Substitutions at a nanobody interface with the molybdopterin synthase sulfur carrier subunit

The nanobody covers a patch of largely hydrophobic strand residues on the eukaryotic molybdopterin synthase sulfur carrier subunit, bordered by a more polar loop and the C-terminal tail. All structures here are computed, and every verdict on binding comes from prediction rather than measurement.

Target sequence: MQIKVLYFAKSREVAGVNEQTFELGDGAHTEDLLAQIIAAHPALDSVMKTCVFALNQEYVRPQDKEALKDGDEVAIIPPLSGG

Starting nanobody: QVQLVESGGGSVQAGGSLRLSCAASGQTSSLGMMGWFRQAPGKEREGVAALLTEYGVTYYADSVKGRFTVSLDNAKNTVYLQMNSLKPEDTALYYCAALEDWYGFDLDEEDFYYWGQGTQVTVSA

Co-folded model of the target and the binder:
Amino acid sequence: MQIKVLYFAKSREVAGVNEQTFELGDGAHTEDLLAQIIAAHPALDSVMKTCVFALNQEYVRPQDKEALKDGDEVAIIPPLSGG
Amino acid sequence: QVQLVESGGGSVQAGGSLRLSCAASGQTSSLGMMGWFRQAPGKEREGVAALLTEYGVTYYADSVKGRFTVSLDNAKNTVYLQMNSLKPEDTALYYCAALEDWYGFDLDEEDFYYWGQGTQVTVSA
Repeated sequence: MQIKVLYFAKSREVAGVNEQTFELGDGAHTEDLLAQIIAAHPALDSVMKTCVFALNQEYVRPQDKEALKDGDEVAIIPPLSGG
Repeated sequence: QVQLVESGGGSVQAGGSLRLSCAASGQTSSLGMMGWFRQAPGKEREGVAALLTEYGVTYYADSVKGRFTVSLDNAKNTVYLQMNSLKPEDTALYYCAALEDWYGFDLDEEDFYYWGQGTQVTVSA
């Protein structure tokens, strides 16, 4: 299945791209995607600890195992800090 | 500072709909998250729905998913809660709440700095 990841603010700066498509096996969950994101962008590991993750614009916690579907969109949104 | 004023509460029969509004005034550009809590008689106050004001990302309690929709009109600094397919267990005092800096997206009332007075929603069988 293909998942599109959108990077915003600090996560975009660290990733160096606005978006990226990941290929995952059938039955993958959000935790599998997060592992692949960190493998692709190791500097995001620390940034992502405080990020909000949105699956198709709905909040999911990274520790919650949400099942992914082909064509899903996941946004990586750092917290609003430092005005 | 920020002031929040709720409106739209009332009485409705089960299966009906209501739309709550929460108008924000003051230094509203600093708000990062706005949302709704509710407190039924004899129960603890619980989070219902919220959104991130800049990104439009939403969160819903499991008990209201598919029935309630939270939205924001940035031009009016007003957050709405559209409540459809209402059930008697949705009867509660509904509060608008907001915070400036968010560090996670859960509906922990201790993280919210600004609160409205509440508006009563009563759903009869």

Numbering is sequential along each chain and follows no antibody scheme. In the starting binder's CDR2, Y55 rests on target F8 and I77, V57 on target A54 and Y59, and Y59 on the target's own Y59. Binder T58 makes backbone hydrogen bonds with target Q57 and Y59, and framework K65 forms a salt bridge with target E58. From CDR3, W102 and F105 both reach target V52. Each step modifies the parent, meaning the best design so far.

The first step, W102F, ranks worse than the start. The tryptophan spans target V52, I77, P78, P79 and L80, whereas the variant cannot be placed reliably. In this background, the smaller ring may cover too little of that nonpolar surface.

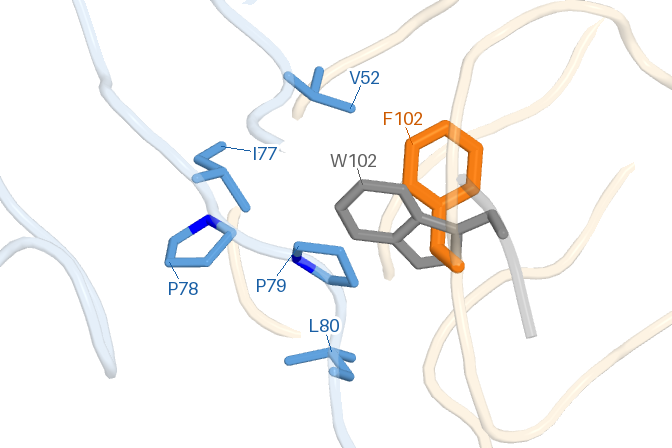
W102F beside target V52 and I77 to L80, with the old side chain gray, the new one orange and target residues blue. Throughout, dashed lines are the polar contacts of just the one model drawn; only those that persist from model to model count as bonds in the text.

D101G/W102Y/F105M ranks far better and becomes the parent. Binder Y102 gives up target P78 but keeps the tryptophan's other partners and adds a backbone-to-backbone hydrogen bond with L80. G101, like the aspartate, only grazes the tail, while M105 keeps target Y59 and releases V52. Elsewhere, binder Y103 meets target P79, and binder D106 gains a hydrogen bond to target Y59 and a salt bridge to R61. Glycine's flexibility may let CDR3 settle differently, but no substitution can be credited alone.

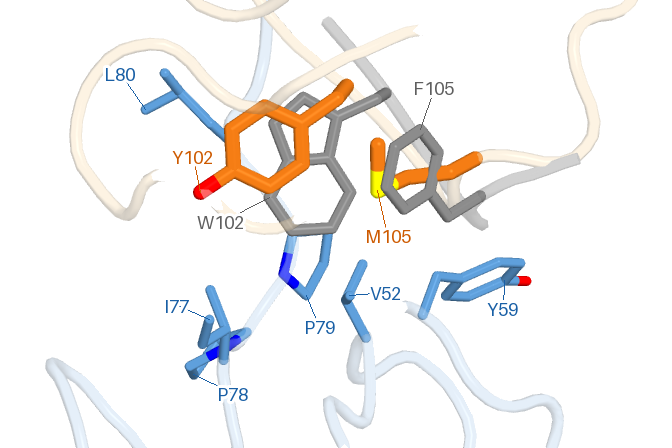
W102Y and F105M with target V52, Y59 and I77 to L80.

With G32H/Y59F/Y102G, the design ranks far worse. In the parent, G32 skims target L80, binder Y59 touches target Y59 and hydrogen-bonds to R61, and Y102 lies against the tail. The variant has no dependable pose. Removing the ring at 102 is a plausible cause, though the other substitutions may contribute.

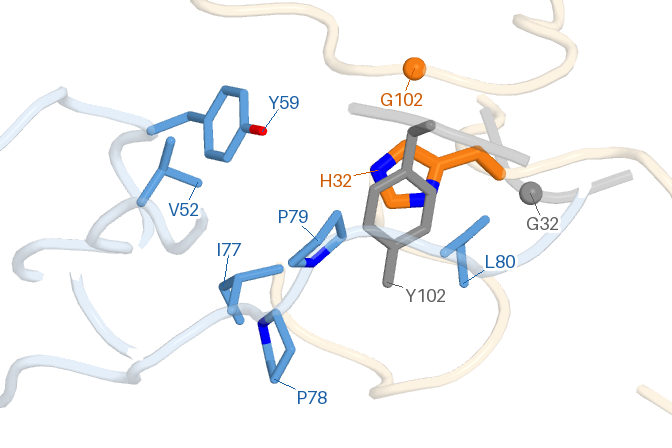
Y102G and G32H with target V52, Y59 and I77 to L80.

G101L ranks worse than the parent. Leucine packs against target L80 and G82, which glycine merely brushes, so added contact is not enough. The loop may need glycine's small size or backbone freedom.

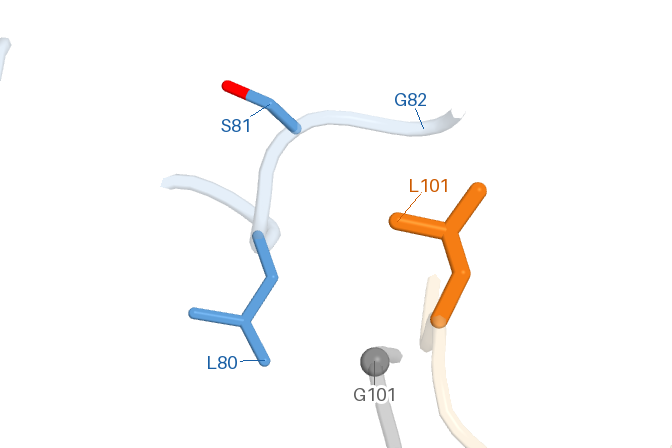
G101L beside target L80, S81 and G82.

The pair Y59I/M105L also ranks worse. Both new side chains still touch target Y59, but isoleucine cannot make the tyrosine's hydrogen bond to target R61, and binder D106 loses its polar links to target Y59 and R61. These losses seem to outweigh a new hydrogen bond from binder Y102 to the backbone of target P78.

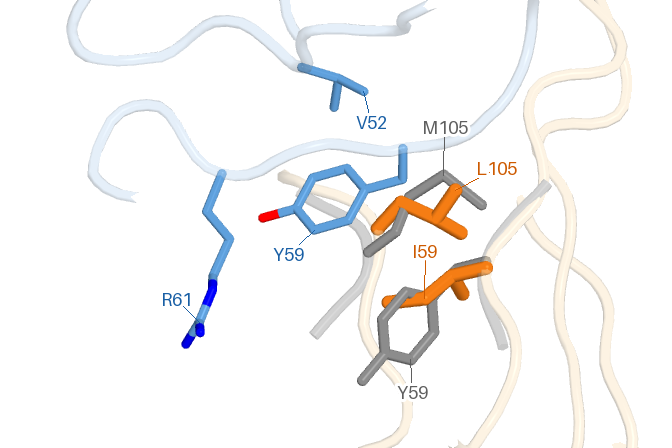
M105L and Y59I near target V52, Y59 and R61.

Y102F/Y103D ranks better and is carried forward. F102 retains the packing on target V52, I77, P79 and L80 and the backbone bond to L80, while D103 touches target P79 as the tyrosine does. Shedding a hydroxyl may suit this nonpolar patch, but the unchanged contacts do not explain the gain.

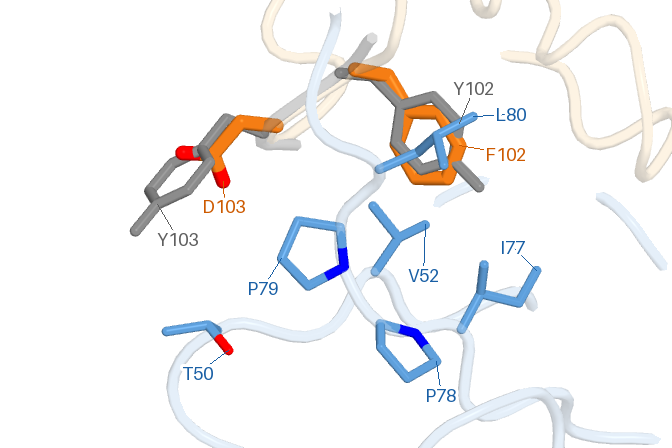
Y102F and Y103D with target T50, V52 and I77 to L80.

G101K gives a design that ranks far worse. Glycine's light touch on target L80, S81 and G82 gives way to a complex with no settled arrangement. As with leucine, a long side chain may hinder the loop, and the charge could add a desolvation cost.

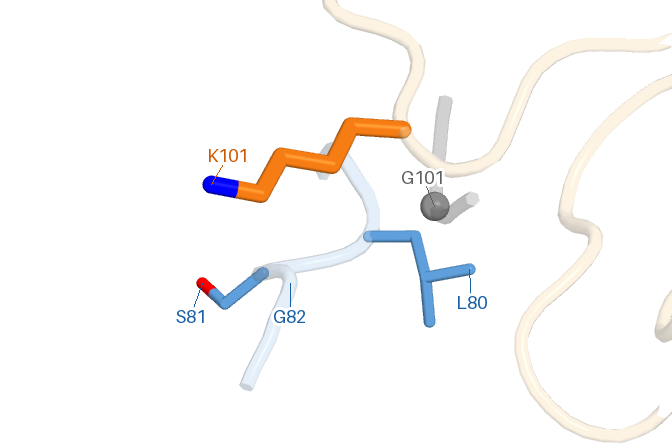
G101K beside target L80, S81 and G82.

Y55W/D106L likewise ranks far worse, and its placement is uncertain. The parent's Y55 lies on target F8 and I77, and its D106 bonds to target Y59 and R61. Either a bulkier ring or the missing carboxylate could be responsible.

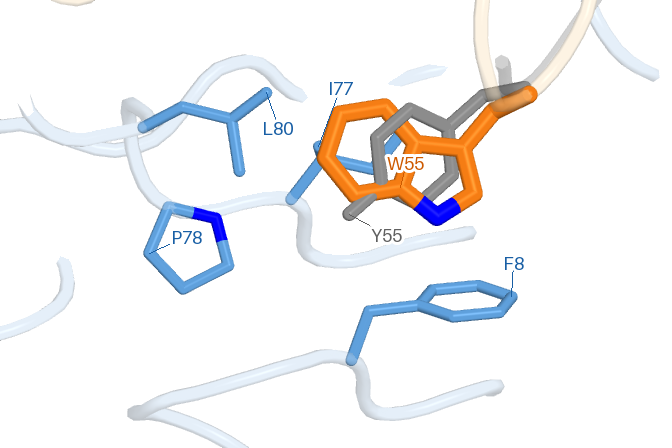
Y55W with target F8, I77, P78 and L80.

The next step, E54V, ranks better and supplies the new parent. Glutamate has no stable target contact, whereas valine packs against target F8 and I77, suggesting that a small hydrophobic group suits this strand surface. Binder L52 now reaches target V52, and binder Y55 gains target L6 and a backbone hydrogen bond to Q57. In exchange, binder V57 leaves target E58, F102 leaves target V52, and D106 loses its hydrogen bond to target Y59.

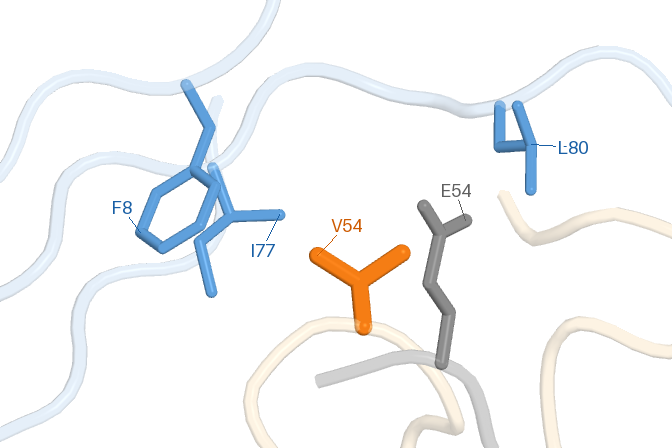
E54V beside target F8, I77 and L80.

Against this parent, Y55G/F102H ranks far worse. Binder Y55 contacts target L6, F8, Q57, A75 and I77 and hydrogen-bonds to E73, while F102 covers target I77, P79 and L80. Deleting one ring and making the other more polar leaves no credible pose, perhaps because both hydrophobic contacts suffer.

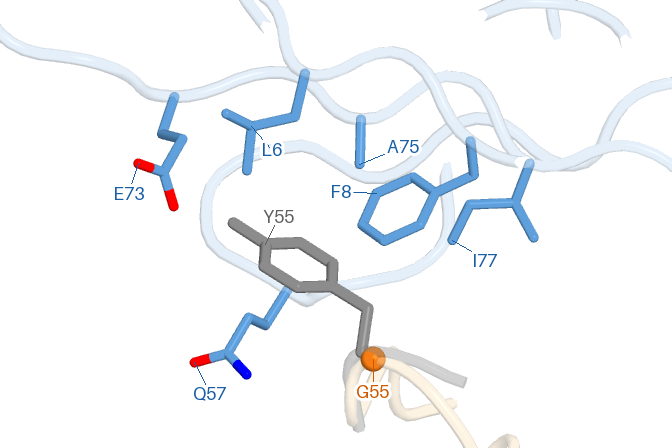
Y55G, overlaid on the parent's pose, with target L6, F8, Q57, E73, A75 and I77.

L99R ranks worse. Neither leucine nor arginine holds a steady contact with the target, so the interface offers no direct explanation.

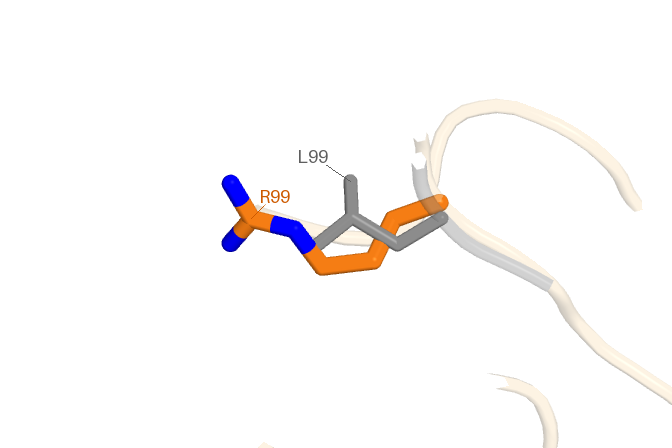
L99R, with no target residue close enough to be drawn.

Combined as Y55W/G104Y, the next substitutions rank far worse and yield no reliable complex. Tryptophan lacks the hydroxyl that probably links binder Y55 to target E73, and a tyrosine at 104 may crowd target V52, which glycine just reaches. Their effects cannot be separated.

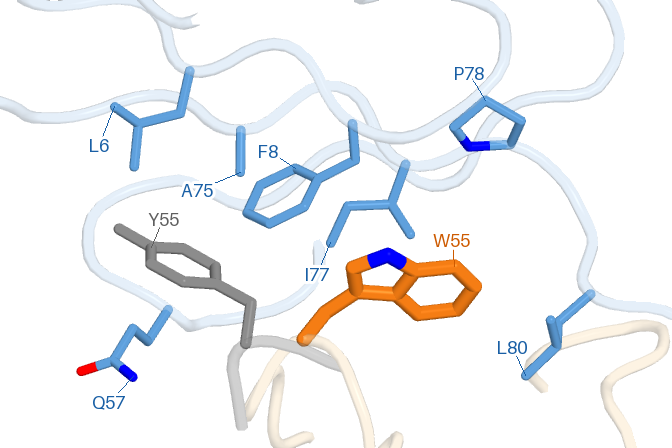
Y55W, overlaid on the parent's pose, among target L6, F8, Q57, A75 and I77.

S30T leaves the ranking about the same and is not retained. The CDR1 serine has no lasting target contact and threonine only skims target G82, consistent with a peripheral position.

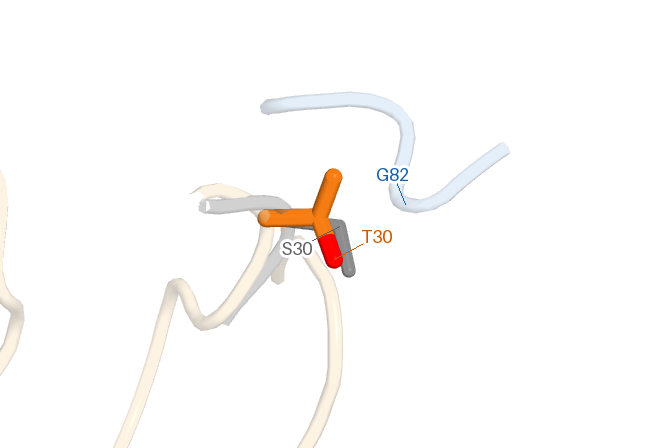
S30T near target G82.

Y55V/G101A ranks far worse, with no trustworthy placement on the target. Valine is probably too short to replace the tyrosine's reach across target L6, F8, A75 and I77, and its side chain cannot hydrogen-bond to E73. Alanine may also restrict the loop where glycine grazes the target's tail.

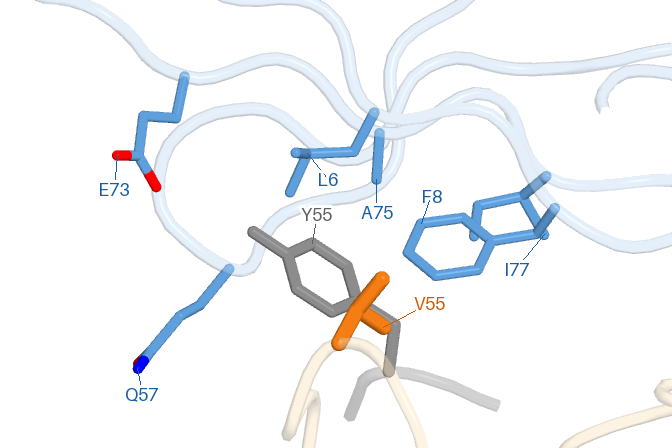
Y55V with target L6, F8, Q57, E73, A75 and I77.

V57S ranks far worse. Valine sits against target A54 and Y59, and with serine the binder can no longer be positioned with confidence. This single substitution suggests that nonpolar packing matters here, possibly to support the backbone bonds of neighbouring binder T58.

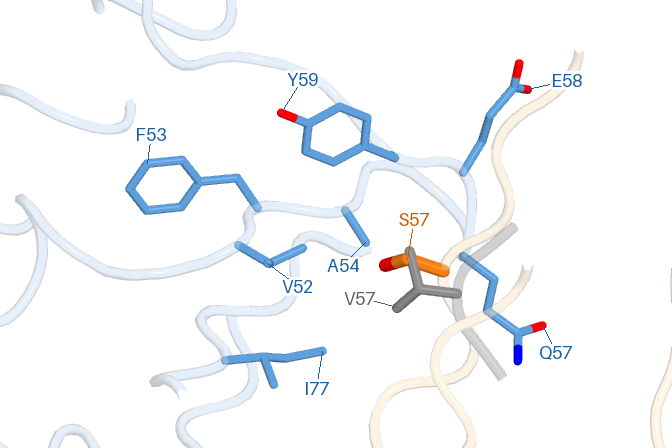
V57S, overlaid on the parent's pose, near target V52 to A54, Q57 to Y59 and I77.

Restoring the hydroxyl with F102Y gives a design that ranks worse. Tyrosine keeps the phenylalanine's contacts with target I77, P79 and L80 and adds a hydrogen bond to the backbone of P78, but binder V54 loses its packing against target I77. The new bond may come at the cost of a poorer hydrophobic fit nearby.

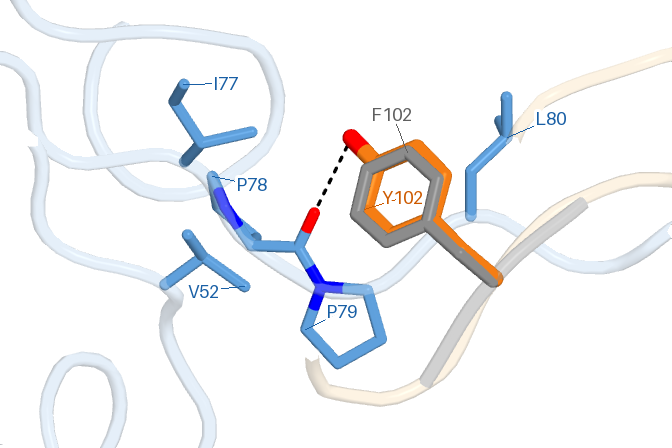
F102Y beside target V52 and I77 to L80.

Y55L/G101I ranks far worse, and the complex has no clear arrangement. Leucine offers neither the ring that covers the target's strands nor a hydrogen bond to target E73, while isoleucine adds a branched side chain where glycine skims the tail. Either could account for the result.

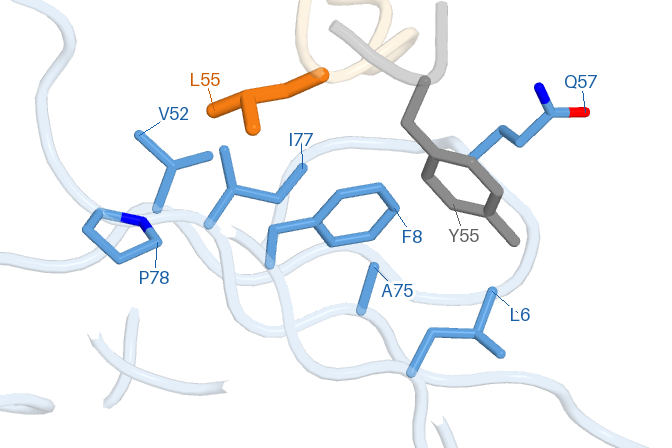
Y55L, overlaid on the parent's pose, among target L6, F8, Q57, A75 and I77.

The best design is therefore the parent established by E54V. It carries E54V/D101G/W102F/Y103D/F105M, ranks far better than the start and has a confidently predicted interface. It includes W102F, which alone ranks worse in the starting binder, so the value of that ring appears to depend on the surrounding loop.

Final nanobody: QVQLVESGGGSVQAGGSLRLSCAASGQTSSLGMMGWFRQAPGKEREGVAALLTVYGVTYYADSVKGRFTVSLDNAKNTVYLQMNSLKPEDTALYYCAALEGFDGMDLDEEDFYYWGQGTQVTVSA

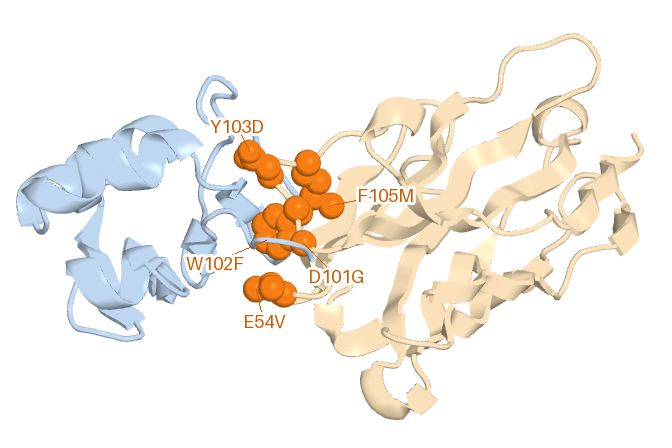
The whole final complex, with the target pale blue, the binder pale orange and side chains that differ from the start as orange spheres.

The predictions favor a binder that covers the target's hydrophobic strands with CDR2 and its tail with CDR3. In CDR2, this means a small hydrophobic residue at 54 against target F8 and I77, tyrosine at 55 to span the strands and bond to target E73, and valine at 57 against target A54 and Y59. The backbone of binder T58, the ring of binder Y59 and the charge of binder K65 complete the contact with the target's Q57 to Y59 loop. In CDR3, the preferred combination is glycine at 101 and phenylalanine at 102, whose backbone bonds to target L80. Binder D103, M105 and D106 accompany them, though none is tested alone. The predictions disfavor serine at 57, long side chains at 101, arginine at 99 and, in the final loop, a hydroxyl on the ring at 102. Every design that replaces binder Y55 also ranks far worse, although each carries a second substitution.